Minibinder design against a Streptomyces endonuclease domain-containing protein

The target was an endonuclease domain-containing protein from Streptomyces, possibly a single domain of it.

Target sequence: MPDEDPVELLVAWQAGRCAGCGHAFHSDAVVDHCHETGLVRGLLCTQCNNAEGIAPPRHPRWFRYRTMPPALILGLHLQYGKPVRRRLVQLVAEVEGSAIQGG

Starting minibinder, 91 residues: MNLEWIRPLARALVLIIKARRKNKSGADSKALAALILRIREKIQEAIQSEDDEGDRGAAREALKELKRFVDEGNKSAKKLIKKVEKYLEED

The predicted pose of the binder on its target:
Amino acid sequence: MPDEDPVELLVAWQAGRCAGCGHAFHSDAVVDHCHETGLVRGLLCTQCNNAEGIAPPRHPRWFRYRTMPPALILGLHLQYGKPVRRRLVQLVAEVEGSAIQGG
Amino acid sequence: MNLEWIRPLARALVLIIKARRKNKSGADSKALAALILRIREKIQEAIQSEDDEGDRGAAREALKELKRFVDEGNKSAKKLIKKVEKYLEED
Repeated sequence: MPDEDPVELLVAWQAGRCAGCGHAFHSDAVVDHCHETGLVRGLLCTQCNNAEGIAPPRHPRWFRYRTMPPALILGLHLQYGKPVRRRLVQLVAEVEGSAIQGG
Repeated sequence: MNLEWIRPLARALVLIIKARRKNKSGADSKALAALILRIREKIQEAIQSEDDEGDRGAAREALKELKRFVDEGNKSAKKLIKKVEKYLEED
């Protein structure tokens, strides 16, 4: 089995884009997690993080995100905490810095 | 929602992306961005579909696109692709 780092898998899957709106991050990536399990769900921009937090259960976009977030799609079990959050934000910043902003 | 093909396909995509970024080709970067969007779109179609035909159709299309980008030396991605192919054989 490949020993792929779950943090790297999540960042590569999202490719520097918000899981909610699809726009590229501009130093505004937030690590979203399930409060009941403590597991990371995905990366959202600040606006989408706020919108997801107040969205009702039946909101079409946020219902889909909550039921099939990036971490679940990939089968990742990332416990939320400062080390994981710090590493995710750092890797997203590296994708932002190394990519031409058109792609 | 059928994680039997979605998860291995998503993981294969990520492994292909990682392998291709080592090449640092501009053409590969644009093609990779398009591939990511197409694969995510097919997964979204499957998540929304109640129909087995739609689900397997999305799997076949996503697999076709993904196989165009796999390098022969990427054994981990090829293994995951074979897992998706096995799912499709059960049709």

The site included the target's helical stretches around Trp13 and Leu72 to Leu74, with Met68 and the acidic Glu4 and Glu8 nearby. The binder faced it mainly with its first two helices. All structures and binding effects here were computed, and none was tested experimentally.

Trial 1. The binder mutations were Ala10→Asp and Ser76→Arg. Ala10 had rested against target Trp13, while Ser76 had no lasting contact. The pair was predicted to be strongly unfavorable for binding. No reliable pose emerged, possibly because a carboxylate is costly to bury beside tryptophan.

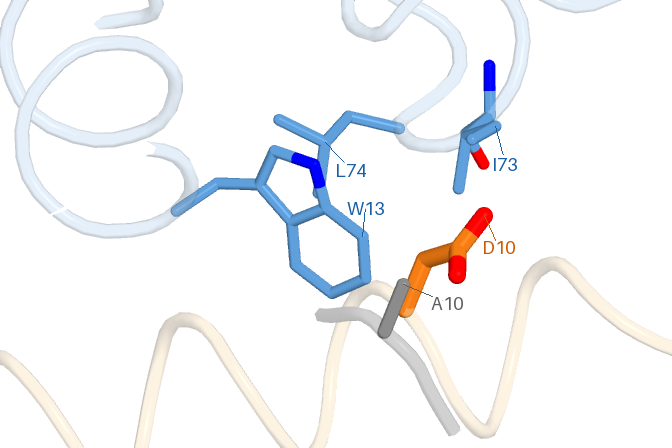
Ala10→Asp near target Trp13, Ile73 and Leu74, overlaid on the earlier pose, with the old side chain gray, the new one orange and target residues blue. The close-ups each come from a single predicted structure, whose polar contacts are dashed; some don't hold up in repeat predictions, and the text doesn't count them.

Trial 2. Leu13→Gln and Ile36→Glu changed residues that had touched target Trp13 and Ala15, respectively. In the model, they seemed to hurt binding. Gln13 still met Trp13, but Glu36 only grazed Ala15, and binder Arg40 lost its hydrogen bond to the target's Gln14 backbone. Polar groups probably suited these nonpolar contacts less well.

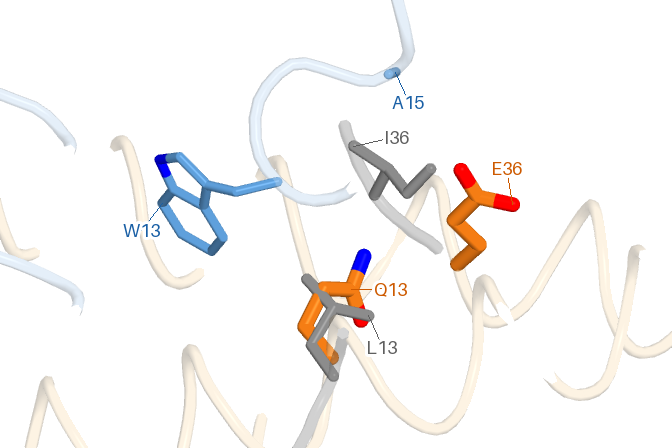
Leu13→Gln and Ile36→Glu with target Trp13 and Ala15.

Trial 3. Arg7→Tyr came with Leu15→Tyr. Arg7 had hydrogen-bonded to the backbone of target Leu72 and Ile73, and Leu15 had touched target Glu4. Computationally, this binder bound far less favorably than the current lead. Its placement was uncertain. Tyrosine probably could not reproduce arginine's hold on neighboring backbone carbonyls.

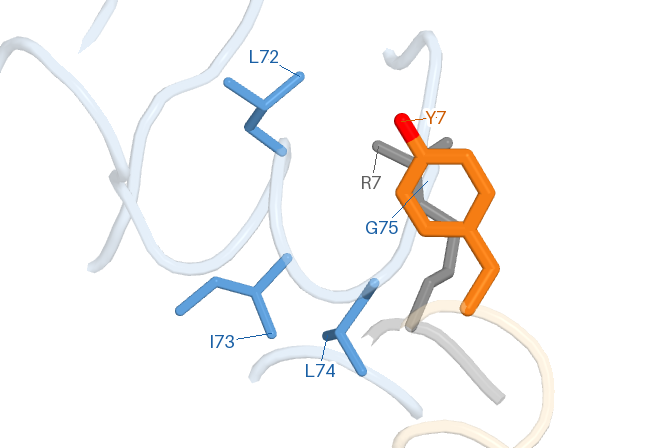
Arg7→Tyr with target Leu72, Ile73, Leu74 and Gly75.

Trial 4. Ala10→Val enlarged the residue against target Trp13, and Lys18→Arg changed one that had formed salt bridges with target Glu4 and Glu8. The combination was computed to be highly unfavorable. Val10 also reached target Leu74, which binder Arg11 stopped packing against, and Arg18 bridged only to Glu8. Crowding at position 10 was one plausible cause.

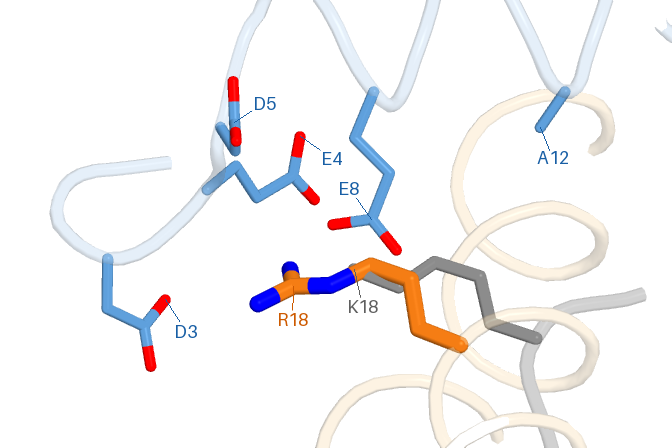
Lys18→Arg with target Glu4, Glu8 and their neighbors.

Trial 5. Lys18→Val replaced that same salt-bridging lysine, and Glu65→Arg changed a residue off the interface. These seemed to help predicted binding, and the variant became the current lead. Val18 lay against target Glu8, and Arg65 stayed clear. Binder Val14, Ile17 and Ile47 gained target Leu74, Ala12 and Ile73, respectively, while binder Leu13 left Trp13 and Arg40 lost its Gln14 bond. Better nonpolar packing may have outweighed the salt bridges, though neither mutation was tested alone.

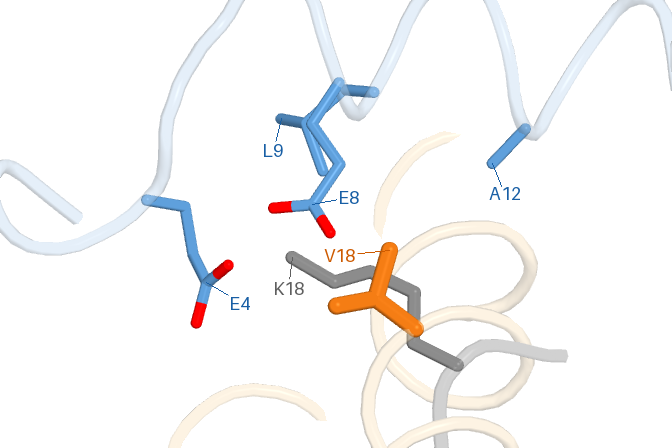
Lys18→Val with target Glu4, Glu8, Leu9 and Ala12.

Trial 6. The mutations were Val14→Ile and Leu15→Tyr. Val14 had sat among target Leu9, Ala12, Trp13 and Leu74, and Leu15 had brushed Leu9. Modeled binding was much poorer than the current lead's. Ile14 kept those neighbors and Tyr15 reached target Met1 and Pro2, but the binder shifted, losing contacts at positions 17, 18 and 47. The added bulk may have displaced the first helix.

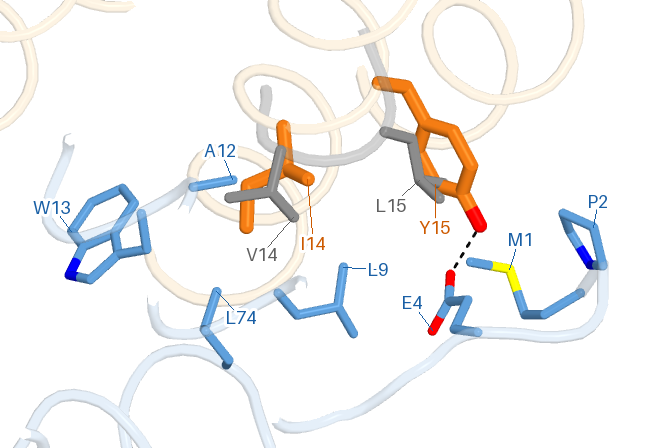
Val14→Ile and Leu15→Tyr with target Met1, Pro2, Leu9, Ala12, Trp13 and Leu74.

Trial 7. Leu15→Glu and Gln48→Ala replaced residues that had grazed target Leu9 and leaned on target Arg64, respectively. They were predicted to be unfavorable. Neither new residue held a contact, and Glu15 may also have been repelled by the target's acidic N-terminal stretch.

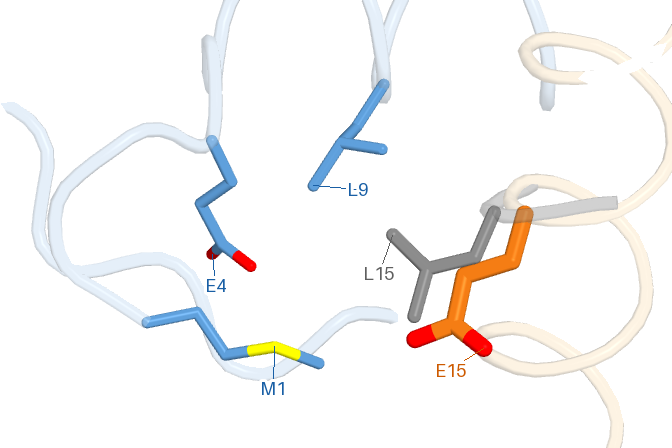
Leu15→Glu with target Met1, Glu4 and Leu9.

Trial 8. Arg40→Leu was paired with Gln48→Asp. Arg40 had lain against target Trp13 and hydrogen-bonded to its backbone, and Gln48 had met target Arg64. The changes seemed to hurt modeled binding badly. No dependable pose was found, perhaps because leucine's side chain cannot supply that bond.

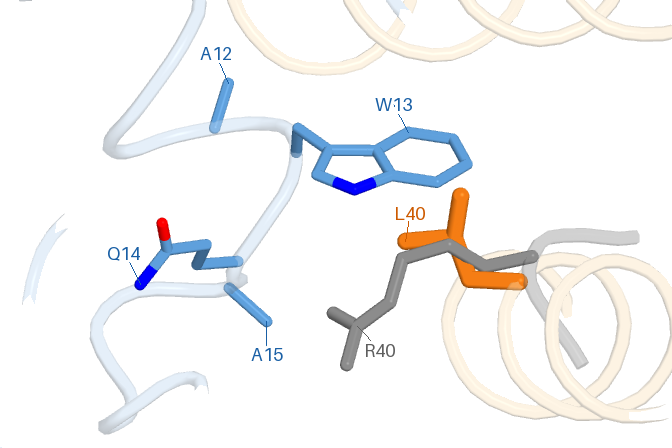
Arg40→Leu with target Ala12, Trp13, Gln14 and Ala15.

Trial 9. Arg11→Asp and Arg40→Tyr replaced arginines that had bonded to the backbone of target Leu74 and Trp13, respectively. Computationally, the variant compared very unfavorably with the current lead. The binder moved, putting Asp11 against target Met1 and Tyr40 against Met68 and Ile73, with a hydrogen bond to the Ile73 backbone. Binder Arg7 lost its backbone bonds too, suggesting that the arginines had jointly set the orientation.

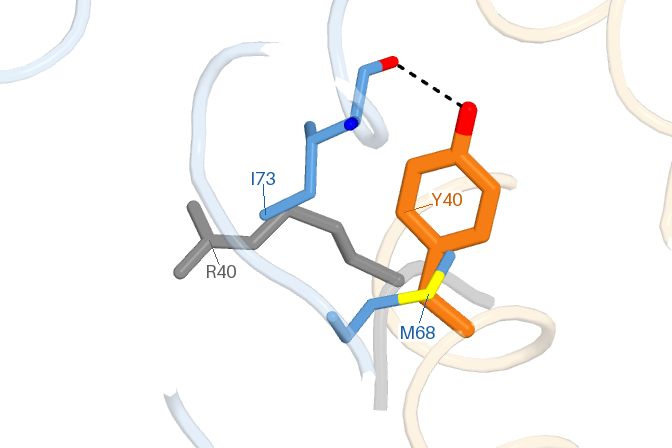
Arg40→Tyr with target Met68 and Ile73, the old binder overlaid on the new pose.

Trial 10. Ser76→Lys and Val84→Ala lay in the fourth helix, where Ser76 had skimmed target Met1 and Val84 had no regular partner. The pair was predicted to be neutral and was not kept. Lys76 formed a salt bridge with target Glu4, but such a peripheral charge pair probably gains little in water.

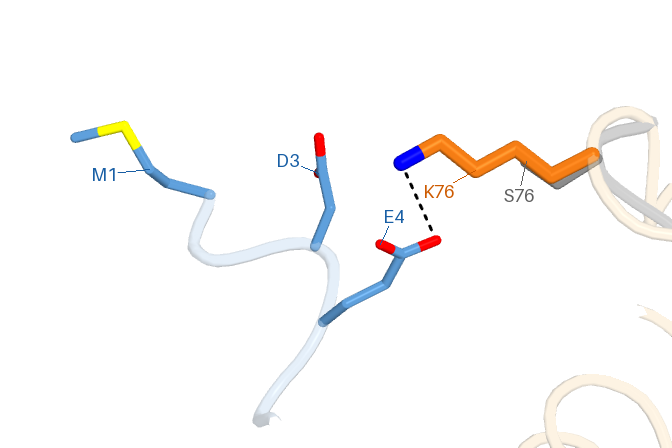
Ser76→Lys with target Met1, Asp3 and Glu4.

Trial 11. Arg7→Tyr was combined with Val14→Gln, changing the backbone-bonding residue at target Leu72 and Ile73 and the nonpolar one beside target Leu9 and Trp13. They seemed very damaging to predicted binding. The binder could not be placed reliably. Lost hydrogen bonds or an amide in nonpolar surroundings could each explain this.

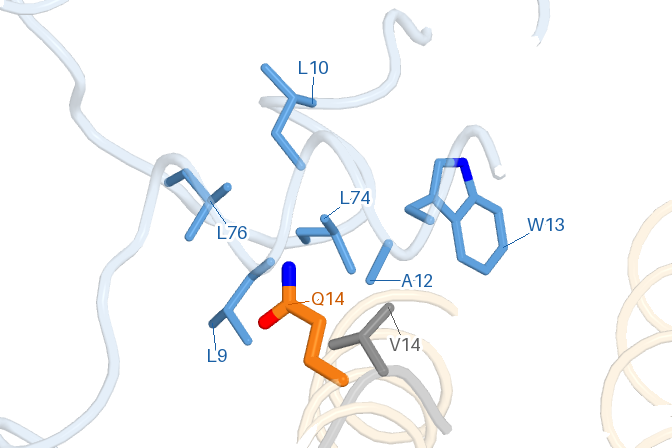
Val14→Gln with target Leu9, Ala12, Trp13 and Leu74, overlaid on the earlier pose.

Trial 12. Arg40→Tyr and Ser76→Leu replaced the residue bonded to target Trp13 and the one skimming target Met1. Computed binding was less favorable than the current lead's. Tyr40 met Trp13 without the hydrogen bond, Leu76 touched target Met1 and Glu4, and binder Ile17 lost target Ala12. Packing alone apparently did not replace the arginine's bond.

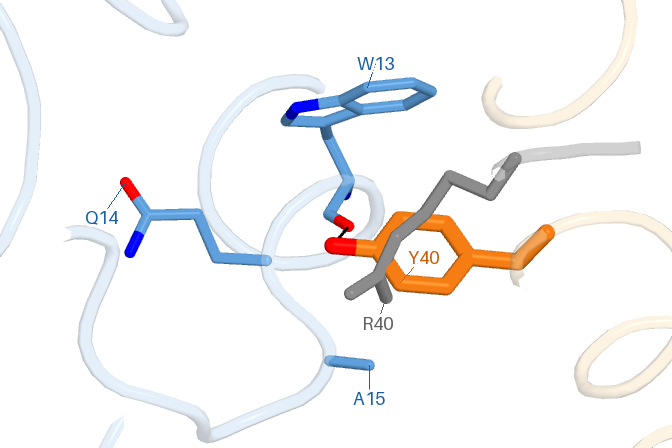
Arg40→Tyr with target Trp13, Gln14 and Ala15.

Trial 13. Leu3→Val and Ile47→Arg changed residues that had both contacted target Met68, with Ile47 also touching target Ile73. The pair was predicted to be unfavorable. Val3 fell short, Arg47 kept only Met68, and binder Met1 lost Met68 as well. This patch probably needed nonpolar side chains with enough reach.

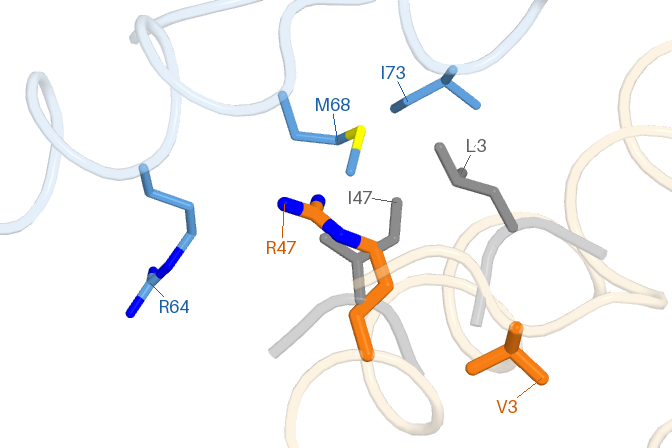
Leu3→Val and Ile47→Arg with target Arg64, Met68 and Ile73.

Trial 14. Met1→Tyr and Ala10→Phe put rings where the binder had touched target Met68 and Trp13, respectively. In the model, they seemed to hurt binding severely. No trustworthy pose resulted, plausibly because phenylalanine overfilled the space beside Trp13.

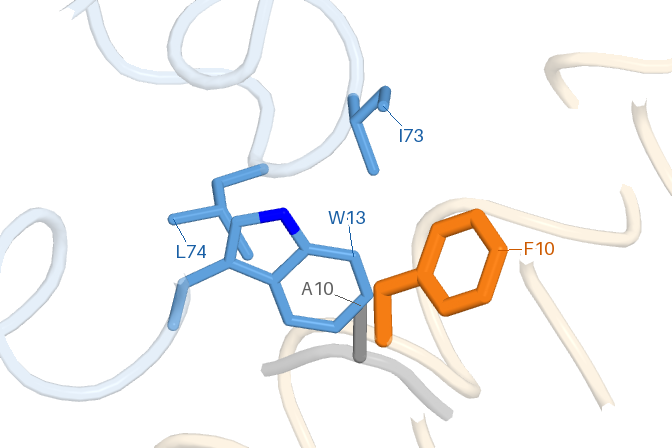
Ala10→Phe with target Trp13, Ile73 and Leu74.

Trial 15. Ala10→Arg and Arg11→Ala exchanged the small residue against target Trp13 and the arginine bonded to target Leu74. Computationally, this binder bound far less favorably than the current lead. Its pose was unresolved. The exchange probably crowded Trp13 while giving up the backbone bond.

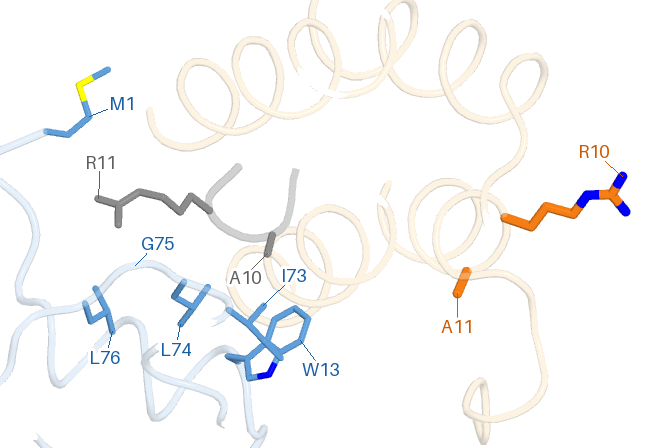
Ala10→Arg and Arg11→Ala with target Trp13, Ile73, Leu74 and Gly75, overlaid on the earlier pose.

Trial 16. Ala10→Met and Val14→Tyr enlarged residues one helical turn apart, both previously against target Trp13. They were predicted to be strongly unfavorable. The model offered no convincing placement, which suggested that this face of the helix had little spare room.

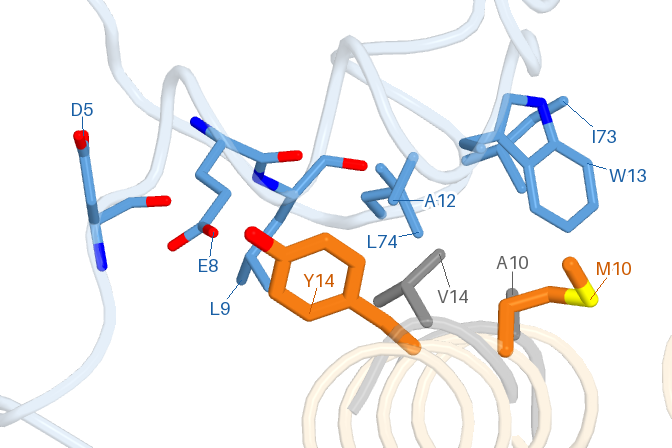
Ala10→Met and Val14→Tyr with target Leu9, Ala12, Trp13 and Leu74, overlaid on the earlier pose.

Trial 17. Val14→Ala trimmed the residue among target Leu9, Ala12, Trp13 and Leu74, and Gly73→Ala changed a binder loop residue off the interface. They seemed to help predicted binding and were kept. Ala14 touched only Leu9, and Ala73 made no steady contact, but binder Leu15, Arg21 and Leu37 gained target Leu9, Val95 and Ile100, respectively. The smaller residue may have let the helix settle closer, although a stiffer loop could also have contributed.

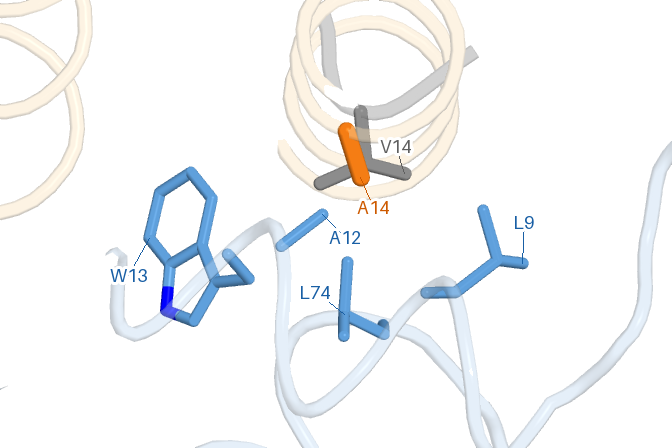
Val14→Ala with target Leu9, Ala12, Trp13 and Leu74.

The best design came from trial 17 and carried Val14→Ala, Lys18→Val, Glu65→Arg and Gly73→Ala. It was predicted to bind far better than the start, with a confidently modeled interface.

Final sequence: MNLEWIRPLARALALIIVARRKNKSGADSKALAALILRIREKIQEAIQSEDDEGDRGAAREALKRLKRFVDEANKSAKKLIKKVEKYLEED

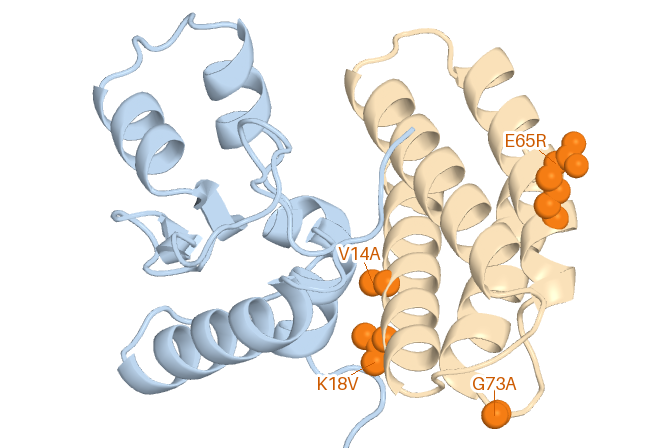
The final complex, with the target pale blue, the binder pale orange and side chains that differ from the start as orange spheres.

Because mutations came in pairs, the preferences at single positions remained inferences. The predictions favored arginines at binder positions 7, 11 and 40, bonding to the target backbone at Leu72 to Leu74 and at Trp13. They favored alanine at 10 and 14, facing target Trp13 and Leu9, and valine at 18 against Glu8.

Around this center, the favored design used nonpolar side chains: binder Met1, Leu3 and Ile47 on target Met68, Ile43 on Trp13, Leu15 on Leu9, and Ile17 and Leu37 on Ile100. Binder Arg21 paired with target Glu8, and Gln48 rested on Arg64. The predictions argued against replacing the arginines at 7, 11 and 40, adding bulk at 10, 14 or 15, putting charges on the nonpolar contacts, or relying on a peripheral salt bridge to target Glu4.